Nanobody substitutions against a Shewanella tetratricopeptide repeat protein

The target is a tetratricopeptide repeat protein from Shewanella, with the sequence: MNMIKSFVNTAHLYRLGHEAEASVALRQCIDEMEKNYPEVIKRPTFGQIISPMLQAQERQDWLALADYLEYELPQLF

The starting nanobody, numbered sequentially rather than by an antibody scheme, is: QLQLVESGGGLVQAGGSMRLSCAASRNIVFSEMGWHRQAPGKQRELVAKIIGGGTDYADSVKGRFTISRDNTKNTVYLQMNSLKVEDTAVYYCAARDLGSGERYWGQGTQVTVSS

This is the structural model for those sequences.
Amino acid sequence: MNMIKSFVNTAHLYRLGHEAEASVALRQCIDEMEKNYPEVIKRPTFGQIISPMLQAQERQDWLALADYLEYELPQLF
Amino acid sequence: QLQLVESGGGLVQAGGSMRLSCAASRNIVFSEMGWHRQAPGKQRELVAKIIGGGTDYADSVKGRFTISRDNTKNTVYLQMNSLKVEDTAVYYCAARDLGSGERYWGQGTQVTVSS
């Protein structure tokens, strides 16, 4: 499975303003990472990216969240 | 549905130490975890939070309390040292999940600090 395509697709949905659809896609990405990439998500570097993503989500900065999904998160896969 | 269960509360003398635990029903890697407390007649307040490798503390507990987590056990801890009577409260575990964006609360555990 190509996680990078999934991250980029989710980011694209956020940039288009399709926030409900993007939220569903993000949940699917998280489920996939938990199921198929447990070794990646255990790394300390992984946790460092999750913090700013949660902060962006909390302040509803969907473009920042999309940047993490498109440019930062793929570097760990 | 994320369920959170606190444990470890009880009675302790001022100056003593106590550790609280919060067990989550599923993976917490994608979650901000935290402890809040509510003393009688007061509003619930943030005590500590942990997200990724970063932590943040209320000024009133800084240097005395330490939040930590064990993602392999889906568990968050609050080590409370140098306890004061003012720390008496119900302590609640809280989570905010990246996937859902929802906030979840435990049922709370009582901490009573006696002089």

All structures and outcomes here are computed predictions, and none has been tested experimentally.

Trial 1 makes S31->I and E32->L in the binder's CDR1, and predicted binding is reduced. Position 31 only grazes target L54 before and after. Leucine at 32 removes a negative charge beside target E58 but makes little contact in return, while binder I51 shifts from target S51 to Q55. The added nonpolar surface seems to find little to rest against, though the two effects cannot be separated. The starting design remains the reference.

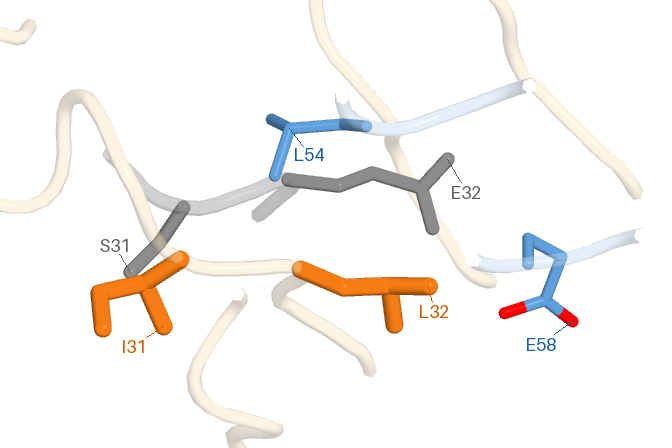
Binder substitutions S31->I and E32->L near target L54 and E58, with old side chains in gray, new ones in orange and target residues in blue. Each close-up shows one of several predicted models, with close polar atoms joined by dashes; a bond that most other predictions lack is treated as absent in the text.

Trial 2 combines G52->S in CDR2 with L98->F in CDR3, a pair predicted to destabilize the complex severely. In the reference, binder G52 lightly brushes target G47, and binder L98 sits among target L26, I30, M53 and L54, with a backbone hydrogen bond to Q57. The variant cannot be placed reliably on the target, so its contacts are unknown. Both residues grow, which makes crowding a possible cause.

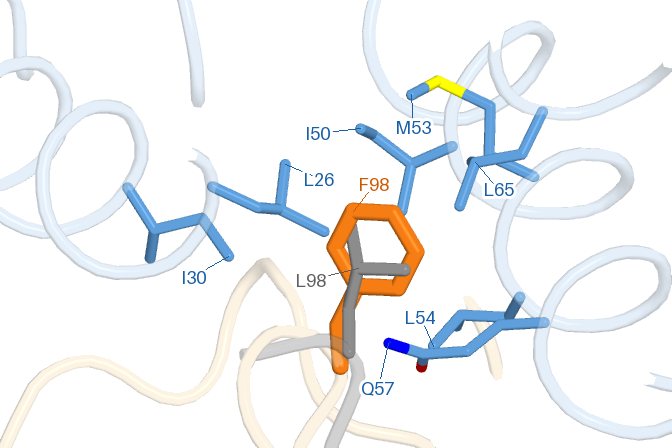
Binder L98->F with target L26, I30, I50, M53, L54, Q57 and L65.

Trial 3 pairs G52->V with L98->F and is predicted to bind much worse than the reference. Again no dependable binding arrangement emerges. The shared phenylalanine is a suspect, but both trials also remove G52, and glycine can adopt backbone shapes that other residues resist. Neither pair is kept.

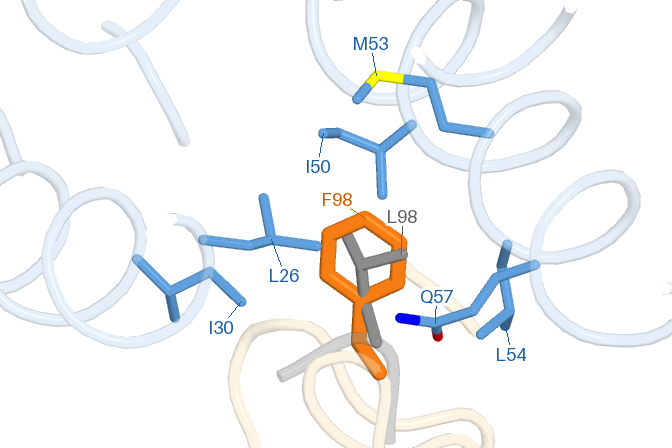
Binder L98->F with target L26, I30, I50, M53, L54 and Q57.

Trial 4 tests D56->N in CDR2, and predicted binding is essentially unchanged. Neither aspartate nor asparagine keeps contact with the target, so the charge here probably matters little to the interface. The reference retains D56.

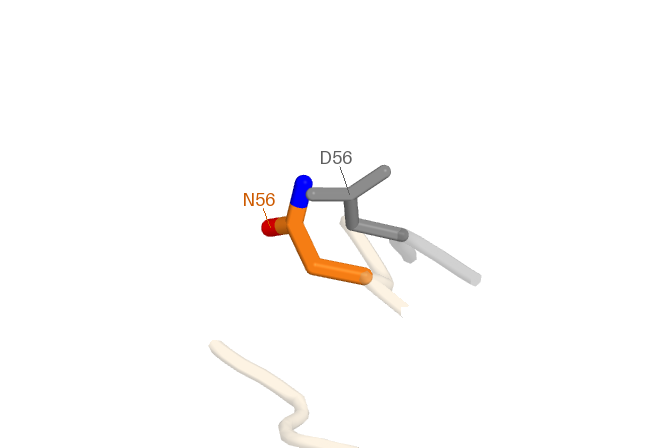
Binder D56->N, with no target residue near enough to be drawn.

Trial 5 introduces E32->F, which leaves expected affinity about the same. The binder loses its like-charge pairing with target E58, and the ring lies against target L54. Binder I51 and L98 gain contact with target Q55 and I50, respectively, and binder D97 gains a backbone hydrogen bond to target Q57. These contacts look favorable and do not explain the lack of a gain. The substitution is not carried forward.

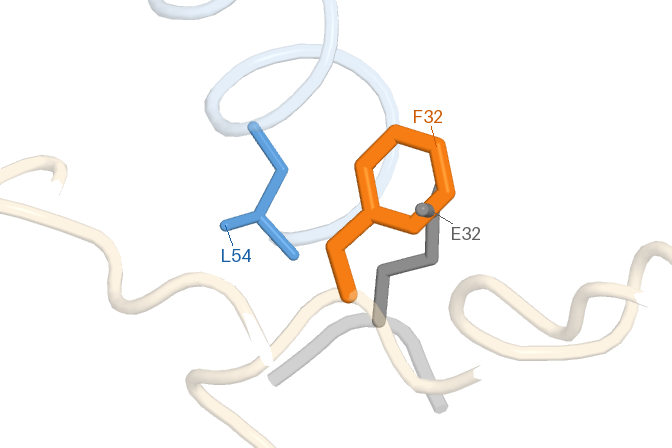
Binder E32->F beside target L54.

Trial 6, G99->L in CDR3, is expected to reduce affinity. The glycine only skims target S23, R27 and I30, whereas the leucine presses against target L26 and R27. Binder N27 also gains a hydrogen bond to target E34. However, binder L98 loses its contacts with target L26, I30 and M53. The new side chain appears to win its place at the expense of a more valuable neighbor, and G99 stays.

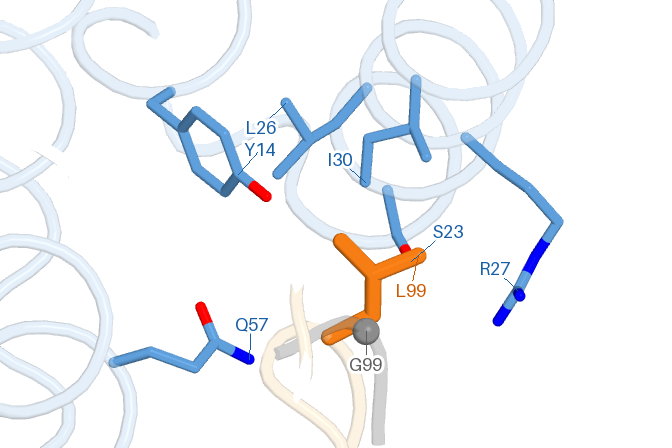
Binder G99->L, with the old binder laid onto the new pose, near target Y14, S23, L26, R27, I30 and Q57.

Trial 7 makes E32->I and is predicted to stabilize the complex. In place of an acid close to target E58, the binder now has a branched nonpolar side chain resting against both L54 and E58. Binder N27 gains a hydrogen bond to target E34, binder D97 gains a backbone hydrogen bond to target Q57, and binder I51 moves from target S51 to Q55. Relief of repulsion probably helps, but phenylalanine removes the same charge without benefit, so the shape of isoleucine seems to matter too. This design becomes the reference.

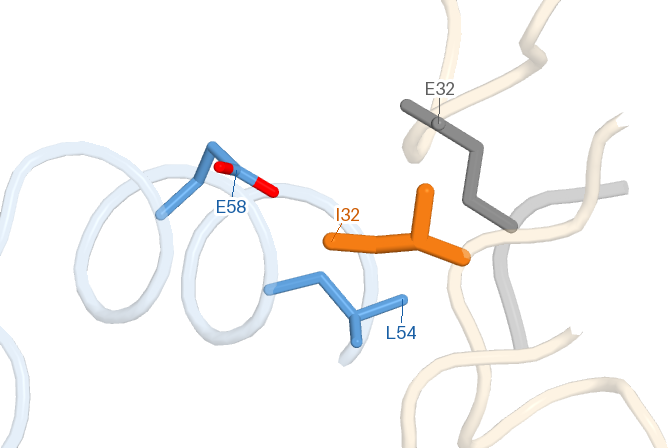
Binder E32->I beside target L54 and E58.

In trial 8, R26->D in CDR1 reduces predicted binding. In the current reference, binder R26 lies near the similarly charged target R27 but forms salt bridges with target D31 and E34. Aspartate gives up those bridges and puts a negative charge near E34. Attraction to the target's acids apparently outweighs repulsion from its arginine, and the binder keeps R26.

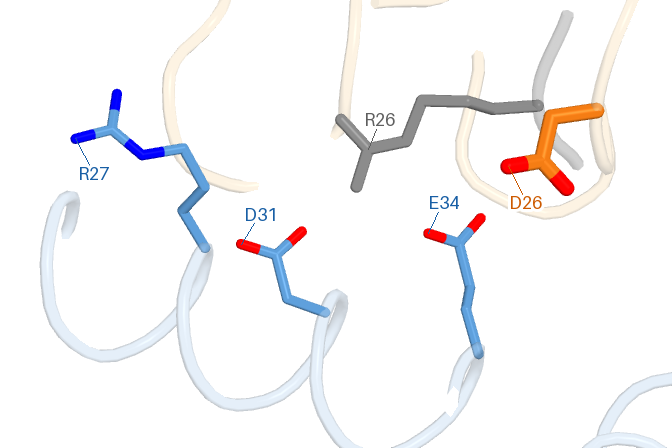
Binder R26->D with target R27, D31 and E34.

Trial 9 tests L98->D, which is expected to reduce affinity sharply. The reference leucine contacts target L26, I30, I50, M53, L54 and Q57, and aspartate retains only Q57. Binder D97 and G99 also lose their backbone hydrogen bonds to target Q57. New backbone hydrogen bonds, from binder I51 to target Q55 and binder G53 to target S51, do not compensate. A short, charged side chain is costly to take out of water and probably cannot fill this hydrophobic site. The reference is unchanged.

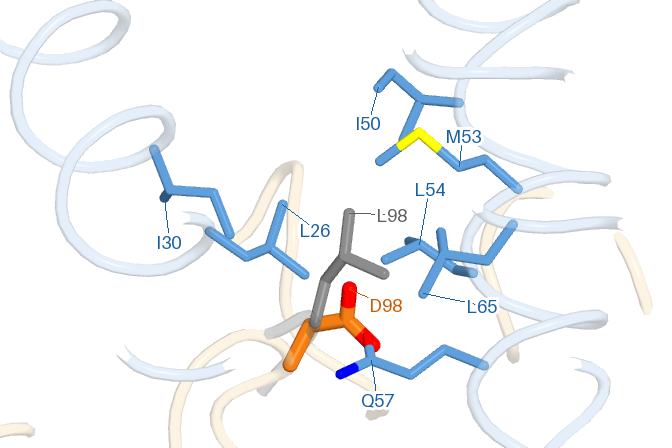
Binder L98->D with target L26, I30, I50, M53, L54, Q57 and L65.

Trial 10 makes R96->I and R103->Q in CDR3, and predicted binding is improved. Binder position 96 trades a marginal contact with target E58 for marginal contacts with L54 and Q57. Position 103 has no lasting contact with the target in either form. The pair removes positive charge and may affect how the loop sits, but the contacts do not explain the gain, and neither substitution can be credited alone. Both join I32 in the new reference.

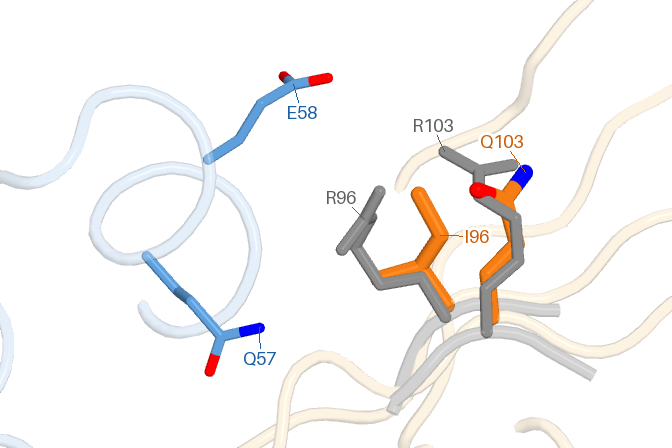
Binder R96->I and R103->Q, shown with target Q57 and E58.

With L98->I and G99->R, trial 11 is predicted to bind far worse. Isoleucine still reaches target I30, M53, L54 and Q57 and makes a backbone hydrogen bond to Q57, but it misses L26 and I50. Arginine lies along target R27 and I30 and forms salt bridges with D31 and E34. Meanwhile, binder positions 97 and 99 lose their backbone hydrogen bonds to target Q57, and binder F30 loses target M33. The added salt bridges seem unable to repay a poorer central fit, and the pair is dropped.

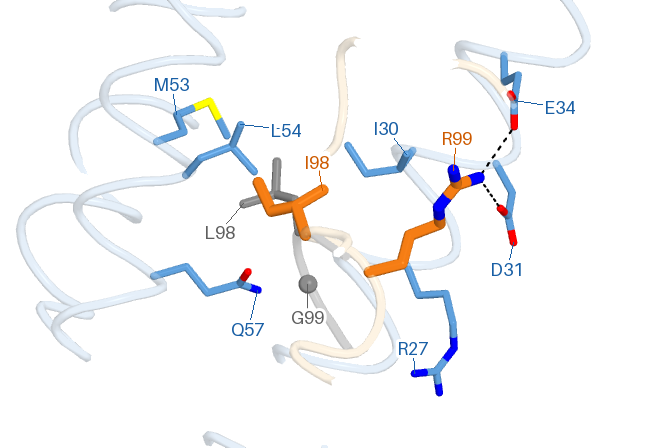
Binder L98->I and G99->R with target R27, I30, D31, E34, M53, L54 and Q57.

Trial 12 combines I32->D with G99->T and is predicted to destabilize the complex. Aspartate still touches target L54 but restores a negative charge near target E58, and the reference's salt bridge from binder K49 to E58 disappears. Threonine keeps the backbone hydrogen bond to target Q57, contacts target L26 and R27, and adds hydrogen bonds to S23 and R27. Binder L98 exchanges its packing against Q57 for a backbone hydrogen bond, while binder D97 loses its own. Repulsion at 32 and a disturbed CDR3 could each contribute, and neither substitution is kept.

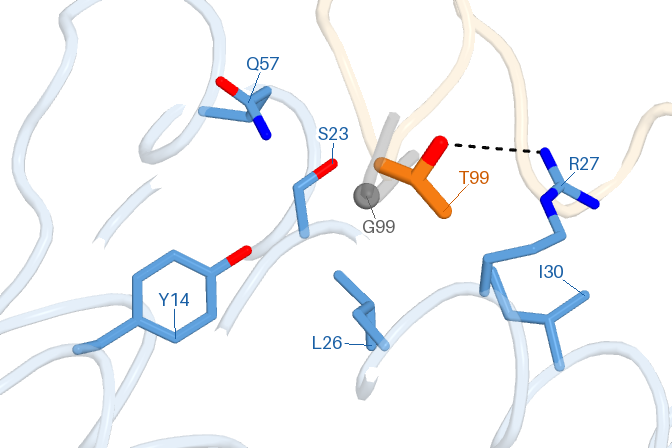
Binder G99->T with target Y14, S23, L26, R27, I30 and Q57.

Trial 13 makes D97->R and L98->F, and predicted binding is greatly reduced. Arginine replaces the backbone hydrogen bond to target Q57 with a salt bridge to target E34. Phenylalanine keeps most of the leucine's partners, losing target I50 and reaching L65. Every variant containing F98 fares much worse, which suggests that the ring fits poorly, although it is never tested alone. The reference stands.

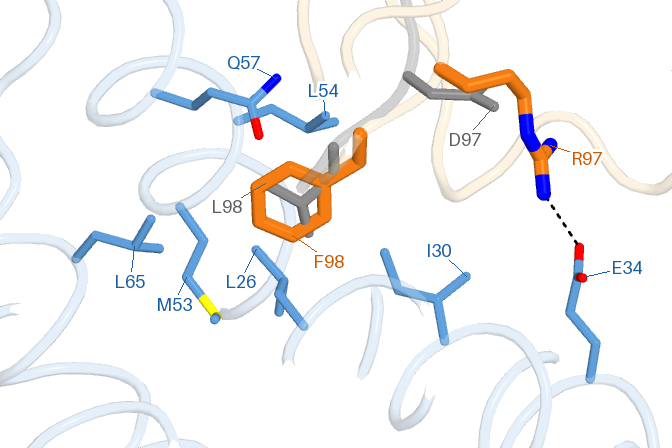
Binder D97->R and L98->F with target L26, I30, E34, M53, L54, Q57 and L65.

Trial 14, I51->Q in CDR2 with D97->H in CDR3, is predicted to bind about as well as the reference. Glutamine exchanges firm contact with target Q55 for glancing contacts with S51, L54, Q55 and E58. Histidine preserves the backbone hydrogen bond to target Q57, suggesting that this bond can do without an acidic side chain at 97. The pair is not adopted.

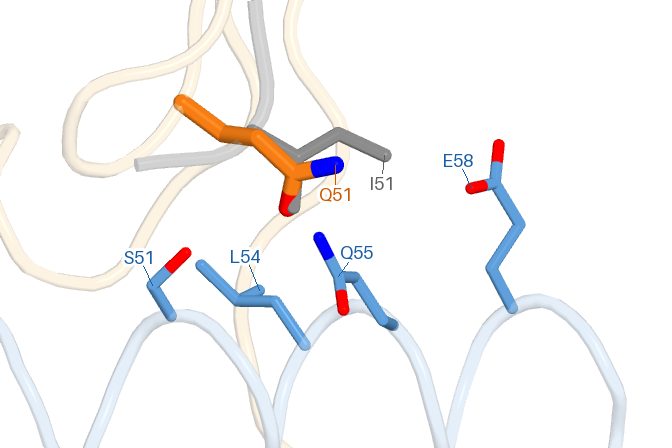
Binder I51->Q with target S51, L54, Q55 and E58.

Trial 15 pairs I51->Q with G101->D and is expected to reduce affinity. Glutamine again only brushes target S51, L54 and Q55, and binder position 101 loses its faint contact with target Q57. Binder S100 gains a backbone hydrogen bond to Q57, but binder N27 loses its hydrogen bond to target E34, and binder I32 no longer rests against target E58. Since Q51 is tolerated in trial 14, D101 is the likelier cause, though the different partner substitutions leave this uncertain. The reference stays as it is.

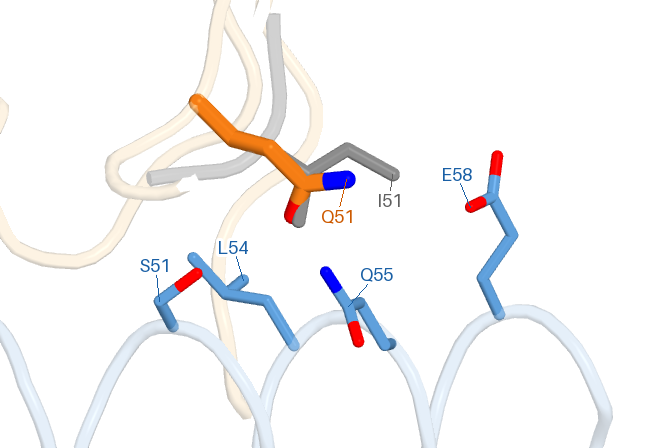
Binder I51->Q near target S51, L54, Q55 and E58.

Trial 16 tests L98->S, which is predicted to destabilize the complex strongly. Serine makes a backbone hydrogen bond to target Q57 but none of the leucine's hydrophobic contacts. Binder I32 also loses target L54 and E58, and binder N27 loses its hydrogen bond to target E34. CDR2 gains the same backbone hydrogen bonds as in trial 9, plus contact between binder I51 and target E58. Because serine is uncharged, lost hydrophobic packing is the likely problem it shares with aspartate. L98 is retained.

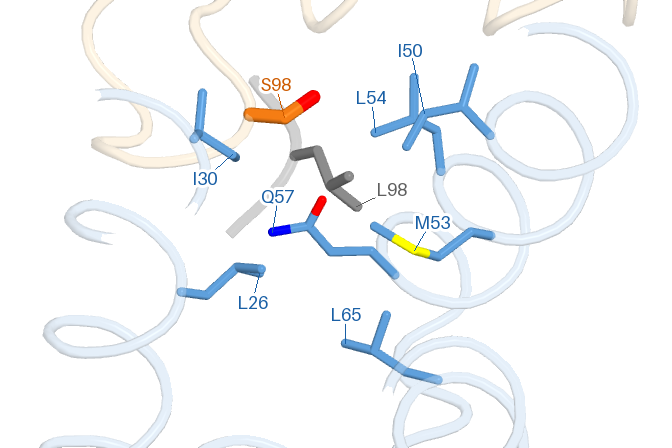
Binder L98->S with target L26, I30, I50, M53, L54, Q57 and L65.

The best design overall is the reference from trial 10, which carries E32->I, R96->I and R103->Q and is predicted to bind far better than the starting nanobody. Its sequence is: QLQLVESGGGLVQAGGSMRLSCAASRNIVFSIMGWHRQAPGKQRELVAKIIGGGTDYADSVKGRFTISRDNTKNTVYLQMNSLKVEDTAVYYCAAIDLGSGEQYWGQGTQVTVSS

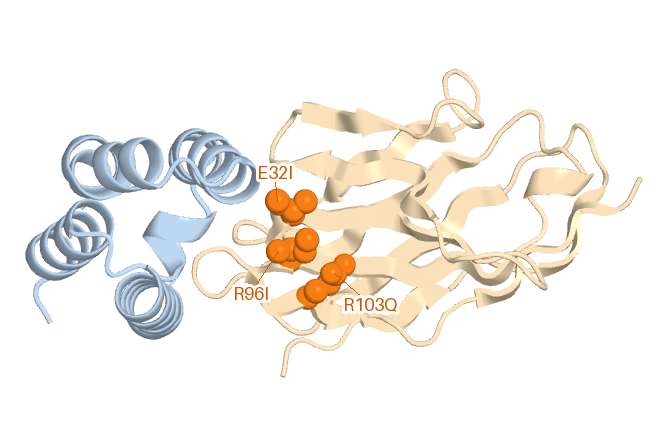
The whole final complex, with the target in pale blue, the binder in pale orange and the side chains that differ from the start as orange spheres.

The predictions favor a binder that covers the hydrophobic face of the target's helices with well-fitted nonpolar side chains. Leucine is preferred at binder position 98, against target L26, I30, I50, M53 and L54. Binder F30 covers target I30, M33, E34, I41, F46 and I50, and binder V29 also meets F46, although neither position is varied. At binder position 32, isoleucine is the best of the residues tried against target L54 and E58. Binder I96 and Q103 are favored as a pair, for reasons the contacts do not show.

Around this core, the predictions favor backbone hydrogen bonds from binder positions 97 and 99 to target Q57, with glycine at 99, and arginine over aspartate at binder position 26, near target D31 and E34. The modelled interface also pairs binder N27 with target E34, binder K49 with target E58, and binder I51 with target Q55. The predictions argue against acids facing target E34 or E58, small polar or charged residues at 98, and probably phenylalanine or isoleucine there as well. They also disfavor larger side chains at 99, which add contacts of their own but disturb those made by position 98.